# Editing a nanobody against a YCII-related domain-containing protein

The target is a YCII-related domain-containing protein from Alphaproteobacteria.

Target sequence: MAFFTMHCHHHPDKDEARDAVRPTHREWVKSGGNGLASVLIGSAFLHDDGSPAGHWGILEADTRENAQSFAEGDPFNKNGIVERIQITALPDGFQAHRITERMSG

Starting nanobody, numbered sequentially along the chain: QVQLVESGGGLVQAGGSLRLSCAASGITVNDYAMGWYRQAPGKERELVAGIRANSDSTYYADSVKGRFTISRDNAKNTVYLQMNSLKPEDTAVYYCAADKESDPDATYWGQGTQVTVSS

All structures here are computed, and every effect on binding is a prediction drawn from them, not a measurement.

1. What does R52Y+E101A do to the starting nanobody, our first template? Predicted binding is weaker. In CDR2, R52 forms a salt bridge with target D19; tyrosine still touches D19 and hydrogen-bonds to the backbone of target E16, but has no charge. In CDR3, alanine gives up E101's salt bridge with target R22 and hydrogen bond to target R26. Either edit could be responsible, and neither is kept.

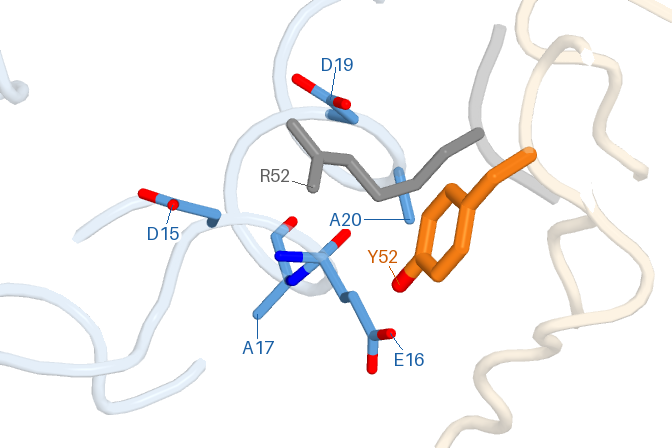
R52Y near target D15, E16 and D19, with the old side chain in gray, the new one in orange and target residues in blue. Dashes in these pictures mark polar contacts in a single prediction; the description keeps to bonds found in a majority of the models.

2. How does S57I fare? It gives stronger predicted binding and becomes the template. Both serine and isoleucine at this CDR2 position lie against target E16. Isoleucine offers more nonpolar surface, and framework E44 gains a hydrogen bond to target N34, but the contacts give no clear reason for the improvement.

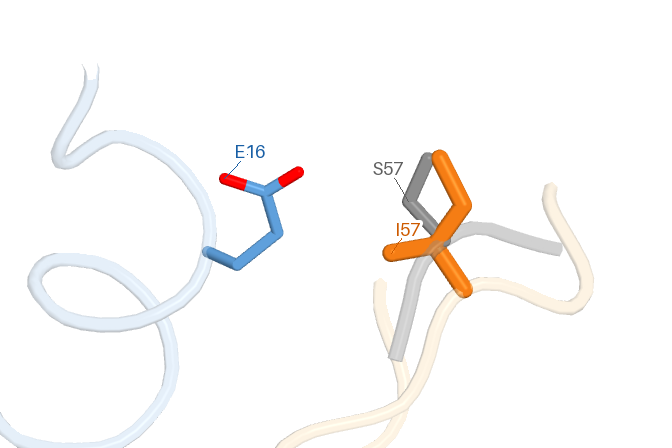
S57I beside target E16.

3. What happens with A33G+D99Y+E101Y? The mutant has weaker predicted binding and is set aside. Glycine loses A33's faint contact with target D19, in CDR1. In CDR3, Y99 lies against target D19, A20 and P23, and Y101 against target R22, but the acids' salt bridges to target R22 and R26 are gone. Aromatic contact may not repay these combined losses.

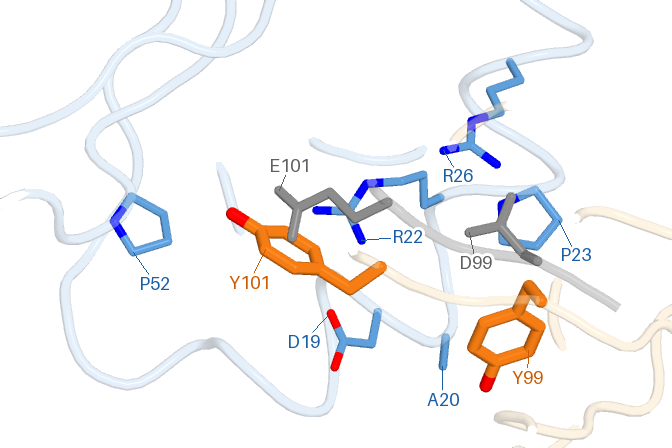
D99Y and E101Y near target D19, R22, P23 and R26.

4. What about E101W alone? Predicted binding is about the same, so the template stays. Glutamate pairs with target R22 and hydrogen-bonds through its backbone to target R26, but it also sits near the like-charged target D19. Tryptophan trades all this for packing against target R22, L46 and P52. The gains and losses may cancel, and an acid here appears dispensable.

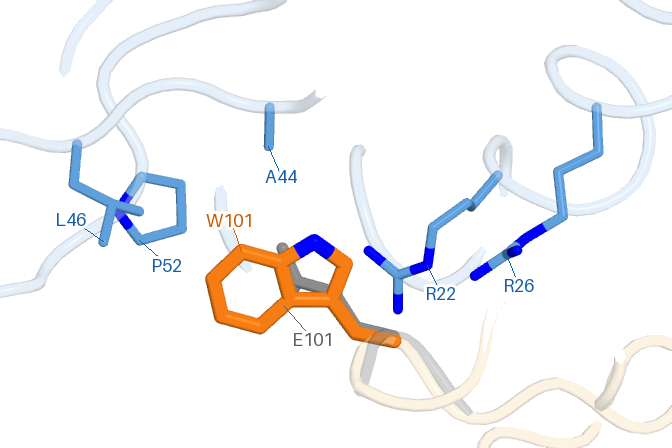
E101W among target R22, R26, L46 and P52.

5. Does T107S change anything? Predicted binding becomes much weaker, and the edit is rejected. T107, in CDR3, rests on target P23 and hydrogen-bonds to target R26, whereas serine only grazes them. The backbone of binder D103 also loses its bond to R26. Serine retains the hydroxyl, so threonine's methyl group probably matters, both covering the proline and holding the hydroxyl in position.

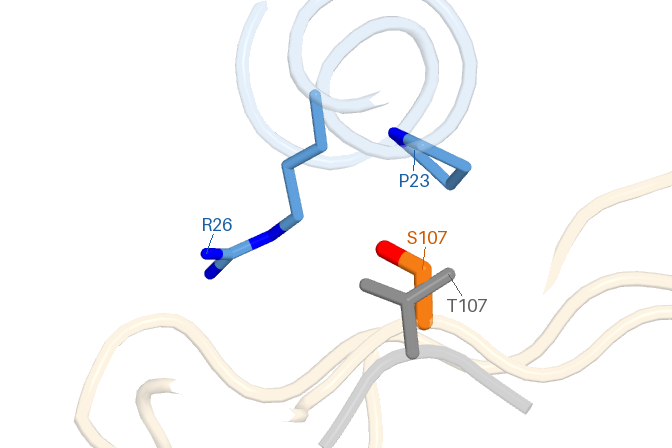
T107S beside target P23 and R26.

6. How does D99Y+E101A+P104W compare with the template? It is much weaker in predicted binding and is dropped. The edits remove the CDR3 acids that pair with target R22 and R26, and replace a rigid proline at the edge of R26 with a bulky ring. The complex cannot be modeled reliably, so the new contacts are unknown and no single edit can be blamed.

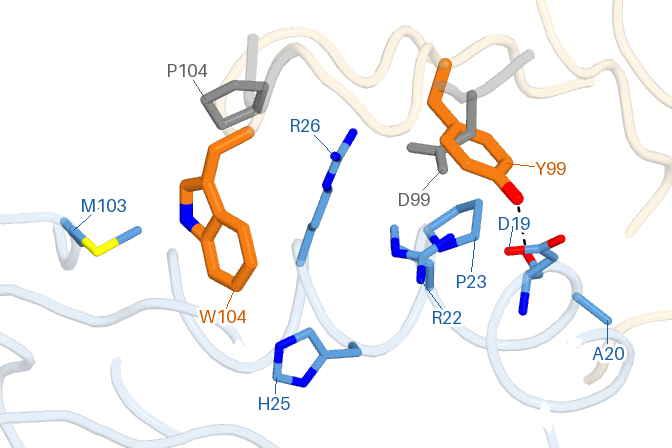
D99Y and P104W near target D19, R22, P23 and R26.

7. What follows from D99Q+T107W? Much weaker predicted binding, and the template is unchanged. Again, no trustworthy binding arrangement emerges. Glutamine lacks the charge that D99 presents to target R22 and R26, and tryptophan may be too large for threonine's place against target P23. The latter would fit the sensitivity of position 107 in mutant 5, but is not tested alone.

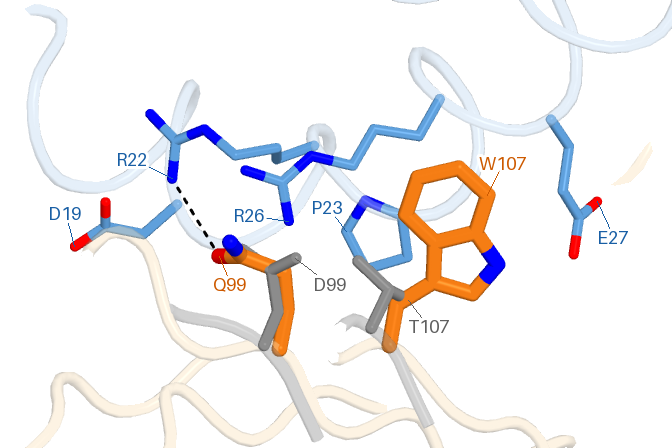
D99Q and T107W near target R22, P23 and R26.

8. Where does K100N+T107S lead? Predicted binding is much weaker, and both edits are discarded. The backbone of K100, in CDR3, hydrogen-bonds to target R26, while N100 only brushes it. S107 again loses threonine's hold on target P23 and R26. Since T107S alone causes a large drop, the result says little about K100N beyond its failure to compensate.

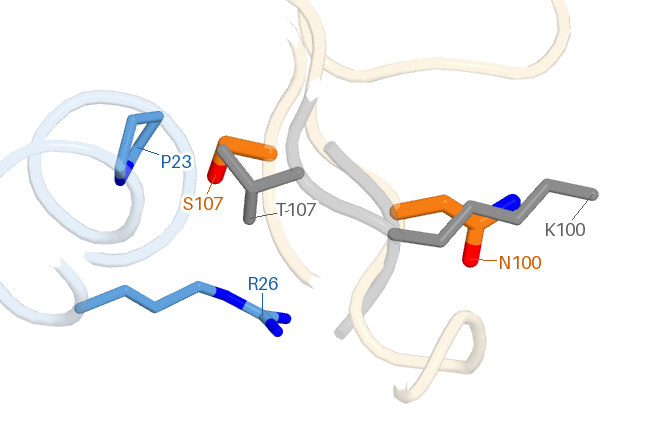
T107S and K100N near target P23 and R26.

9. What is the effect of N30Y+N54R+I57S? This mutant is predicted to bind more weakly and is not kept. Position 30 in CDR1 and position 54 in CDR2 make no lasting target contact before or after, and S57 still meets target E16. Elsewhere, binder E44 loses its bond to target N34, and binder E101 its salt bridge with target R22. Undoing mutant 2 may contribute, but the edited positions' contacts do not explain the loss.

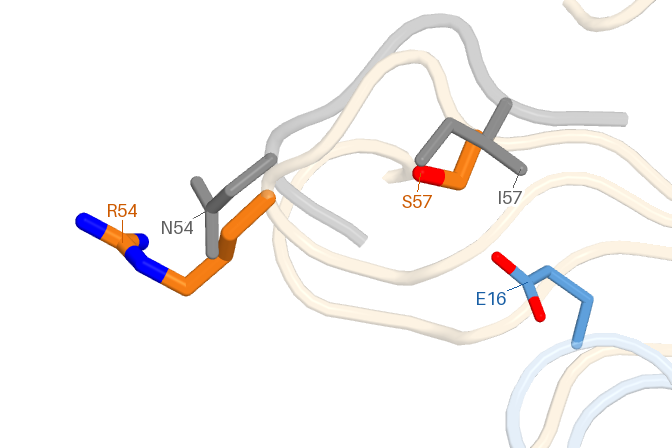
I57S and N54R, shown with target E16.

10. How does A33S+Y59F+E101K turn out? Predicted binding is stronger, and all three edits enter the template. Where alanine only skims target D19, S33 hydrogen-bonds to its backbone. F59, in CDR2, keeps tyrosine's contacts with target E16, A17 and A20 without the hydroxyl. K101 still lies along target R22, giving up the salt bridge but also removing a negative charge near D19. The new bond and the relieved repulsion are plausible contributors, though neither is isolated.

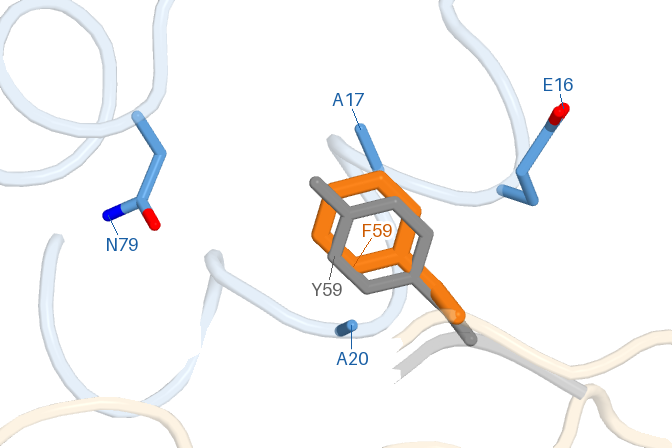
Y59F beside target E16, A17 and A20.

11. What does S33N+D99Q+P104Q bring? Predicted binding is essentially unchanged, and the template stands. N33 touches target D19 without serine's hydrogen bond. Q99 stays against target R22 and P23 but loses the salt bridges. Q104 leaves the interface, and the backbone bond to target R26 passes from binder P104 to D105. The charge of D99 thus seems dispensable in this combination, perhaps because CDR3 finds another way to hold R26.

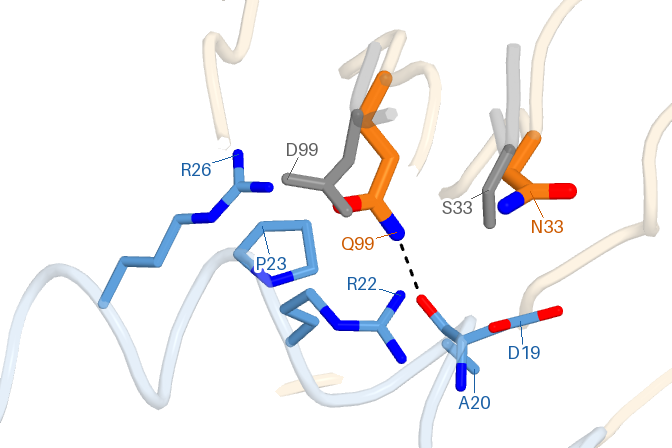
D99Q and S33N near target D19, R22, P23 and R26.

12. Does I57S on its own make a difference now? Predicted binding stays about level, so I57 remains in the template. Either side chain contacts target E16, and the only other change is that binder K101 comes close to the like-charged target R22. The advantage of isoleucine in mutant 2 apparently depends on the surrounding sequence.

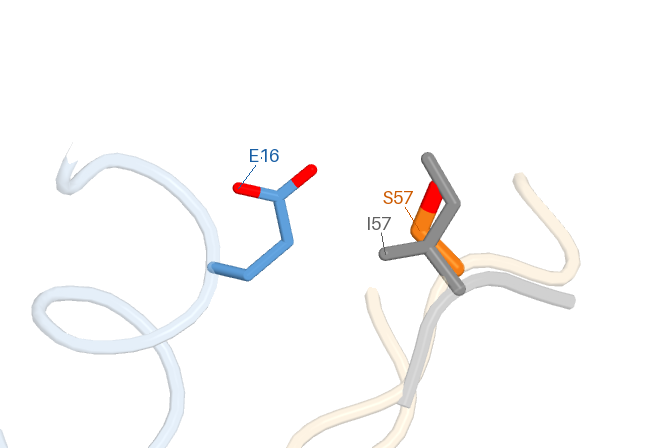
I57S next to target E16.

13. What comes of R52K+I57Y+A97F? Predicted binding is much weaker, and none of the edits is retained. Lysine preserves the salt bridge with target D19 but loses arginine's contacts with target D15 and E16, and Y57 scarcely reaches E16. In CDR3, F97 presses against target A20 and P23, where alanine only grazes P23. Framework Y37 loses its own contact with P23, so crowding may add to the looser CDR2 fit.

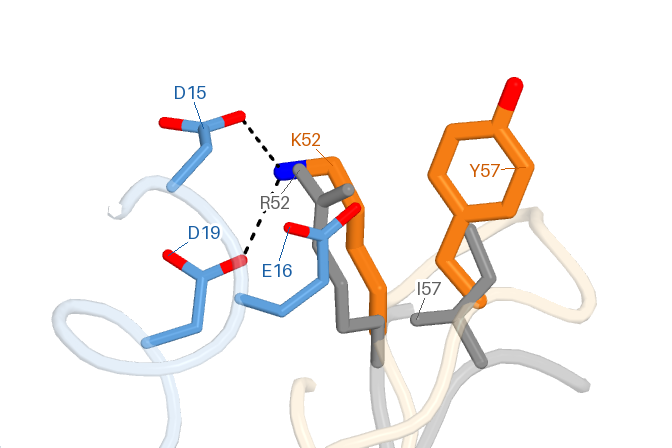
R52K and I57Y near target D15, E16 and D19.

14. How does I57S+A106G do? It shows stronger predicted binding and becomes the template. Position 57 still meets target E16, and position 106, in CDR3, makes only glancing contact with target R26 either way. Because I57S alone is neutral on the same template, A106G is the likely source of the gain. The contacts do not show why, though glycine may let the loop bend more comfortably beside T107.

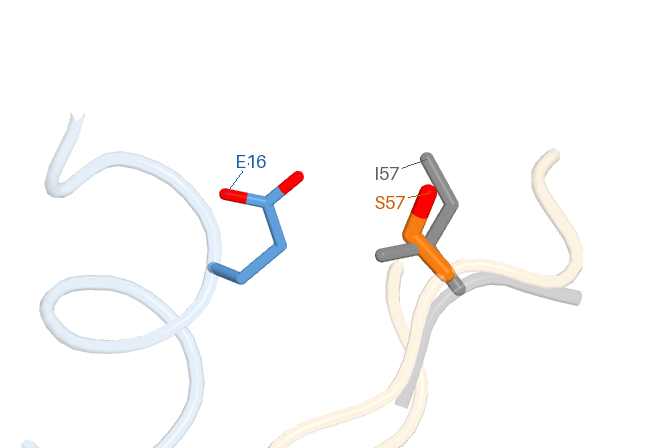
I57S with target E16.

15. What does S33H+G50I+G106L do? It leaves predicted binding weaker and is not carried forward. H33 hydrogen-bonds to target D19, replacing serine's bond to that residue's backbone. I50, in CDR2, touches target D19 and A20, where glycine hardly reaches A20, and the backbone of L106 bonds to target R26. Meanwhile binder R52 loses contact with target D15. Despite the added contacts, the larger side chains may disturb the fit.

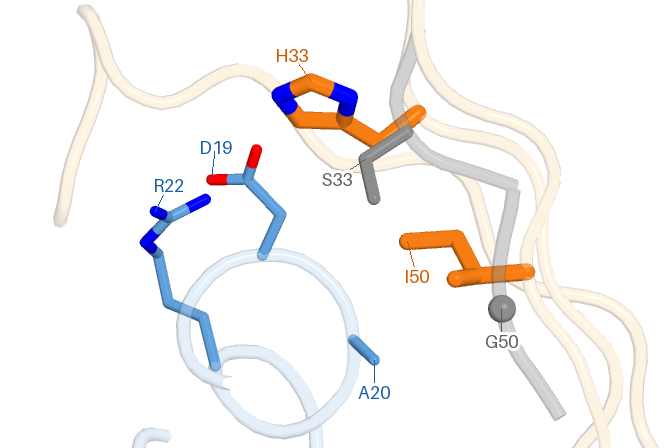
S33H and G50I near target D19, A20 and R22.

16. What happens with G50Y? Predicted binding is much weaker, so the template is kept. Tyrosine lies against target D19 and A20, but binder S33 loses its bond to the D19 backbone, and binder R52 comes away from target D15 and E16. As with isoleucine in mutant 15, bulk here seems to displace useful neighbors. Glycine probably leaves room for the target helix to sit close.

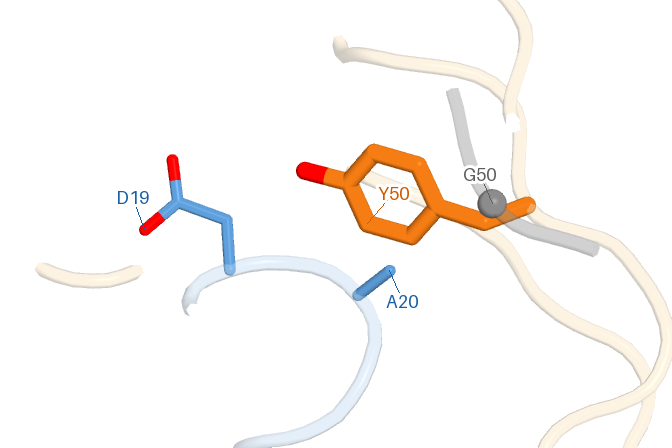
G50Y beside target D19 and A20.

The best design overall is mutant 14, which differs from the start by A33S+Y59F+E101K+A106G. Its predicted binding is much stronger than the starting nanobody's, and its interface is modeled with confidence.

Final nanobody: QVQLVESGGGLVQAGGSLRLSCAASGITVNDYSMGWYRQAPGKERELVAGIRANSDSTFYADSVKGRFTISRDNAKNTVYLQMNSLKPEDTAVYYCAADKKSDPDGTYWGQGTQVTVSS

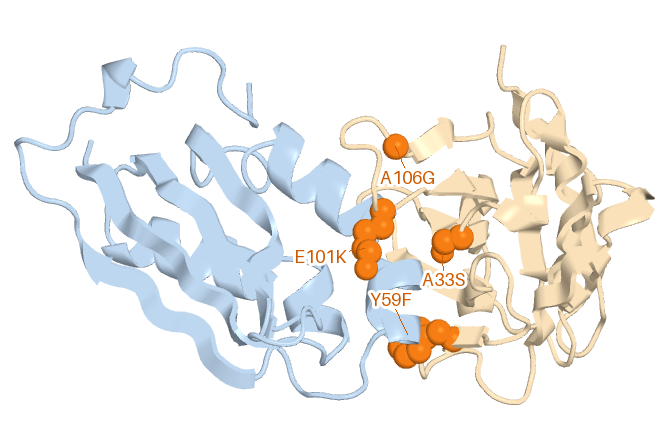
The final complex, with the target in pale blue, the binder in pale orange and side chains that differ from the start as orange spheres.

The predictions favor a binder that fits closely along the target's helical surface from D15 to E27. The clearest preference is for threonine at binder position 107, covering target P23 and hydrogen-bonding to target R26. The CDR3 backbone also bonds to R26, and glycine at 106 appears helpful. Binder D99 pairs with target R22 and R26, though glutamine is tolerated in one combination. Position 101 need not be acidic: tryptophan is neutral, and lysine belongs to an improved mutant.

Around target D19, the best design uses a small hydrogen-bond donor at 33, glycine at 50 and arginine at 52, which both pairs with D19 and reaches target D15 and E16. An aromatic ring at 59 covers target E16, A17 and A20, while 57 accepts serine or isoleucine. Framework Y37, L47 and W109 supply nonpolar contact with target A20 and P23, and framework R45 pairs with target E27, though none of these is tested by an edit.

The predictions argue most clearly against trimming T107 to serine or putting bulk at 50. With less certainty, since the edits come in combinations, they also disfavor replacing R52 or placing large aromatics at 97, 99 or 107. Extra contact appears to be worth little when it pushes neighboring residues off the helix.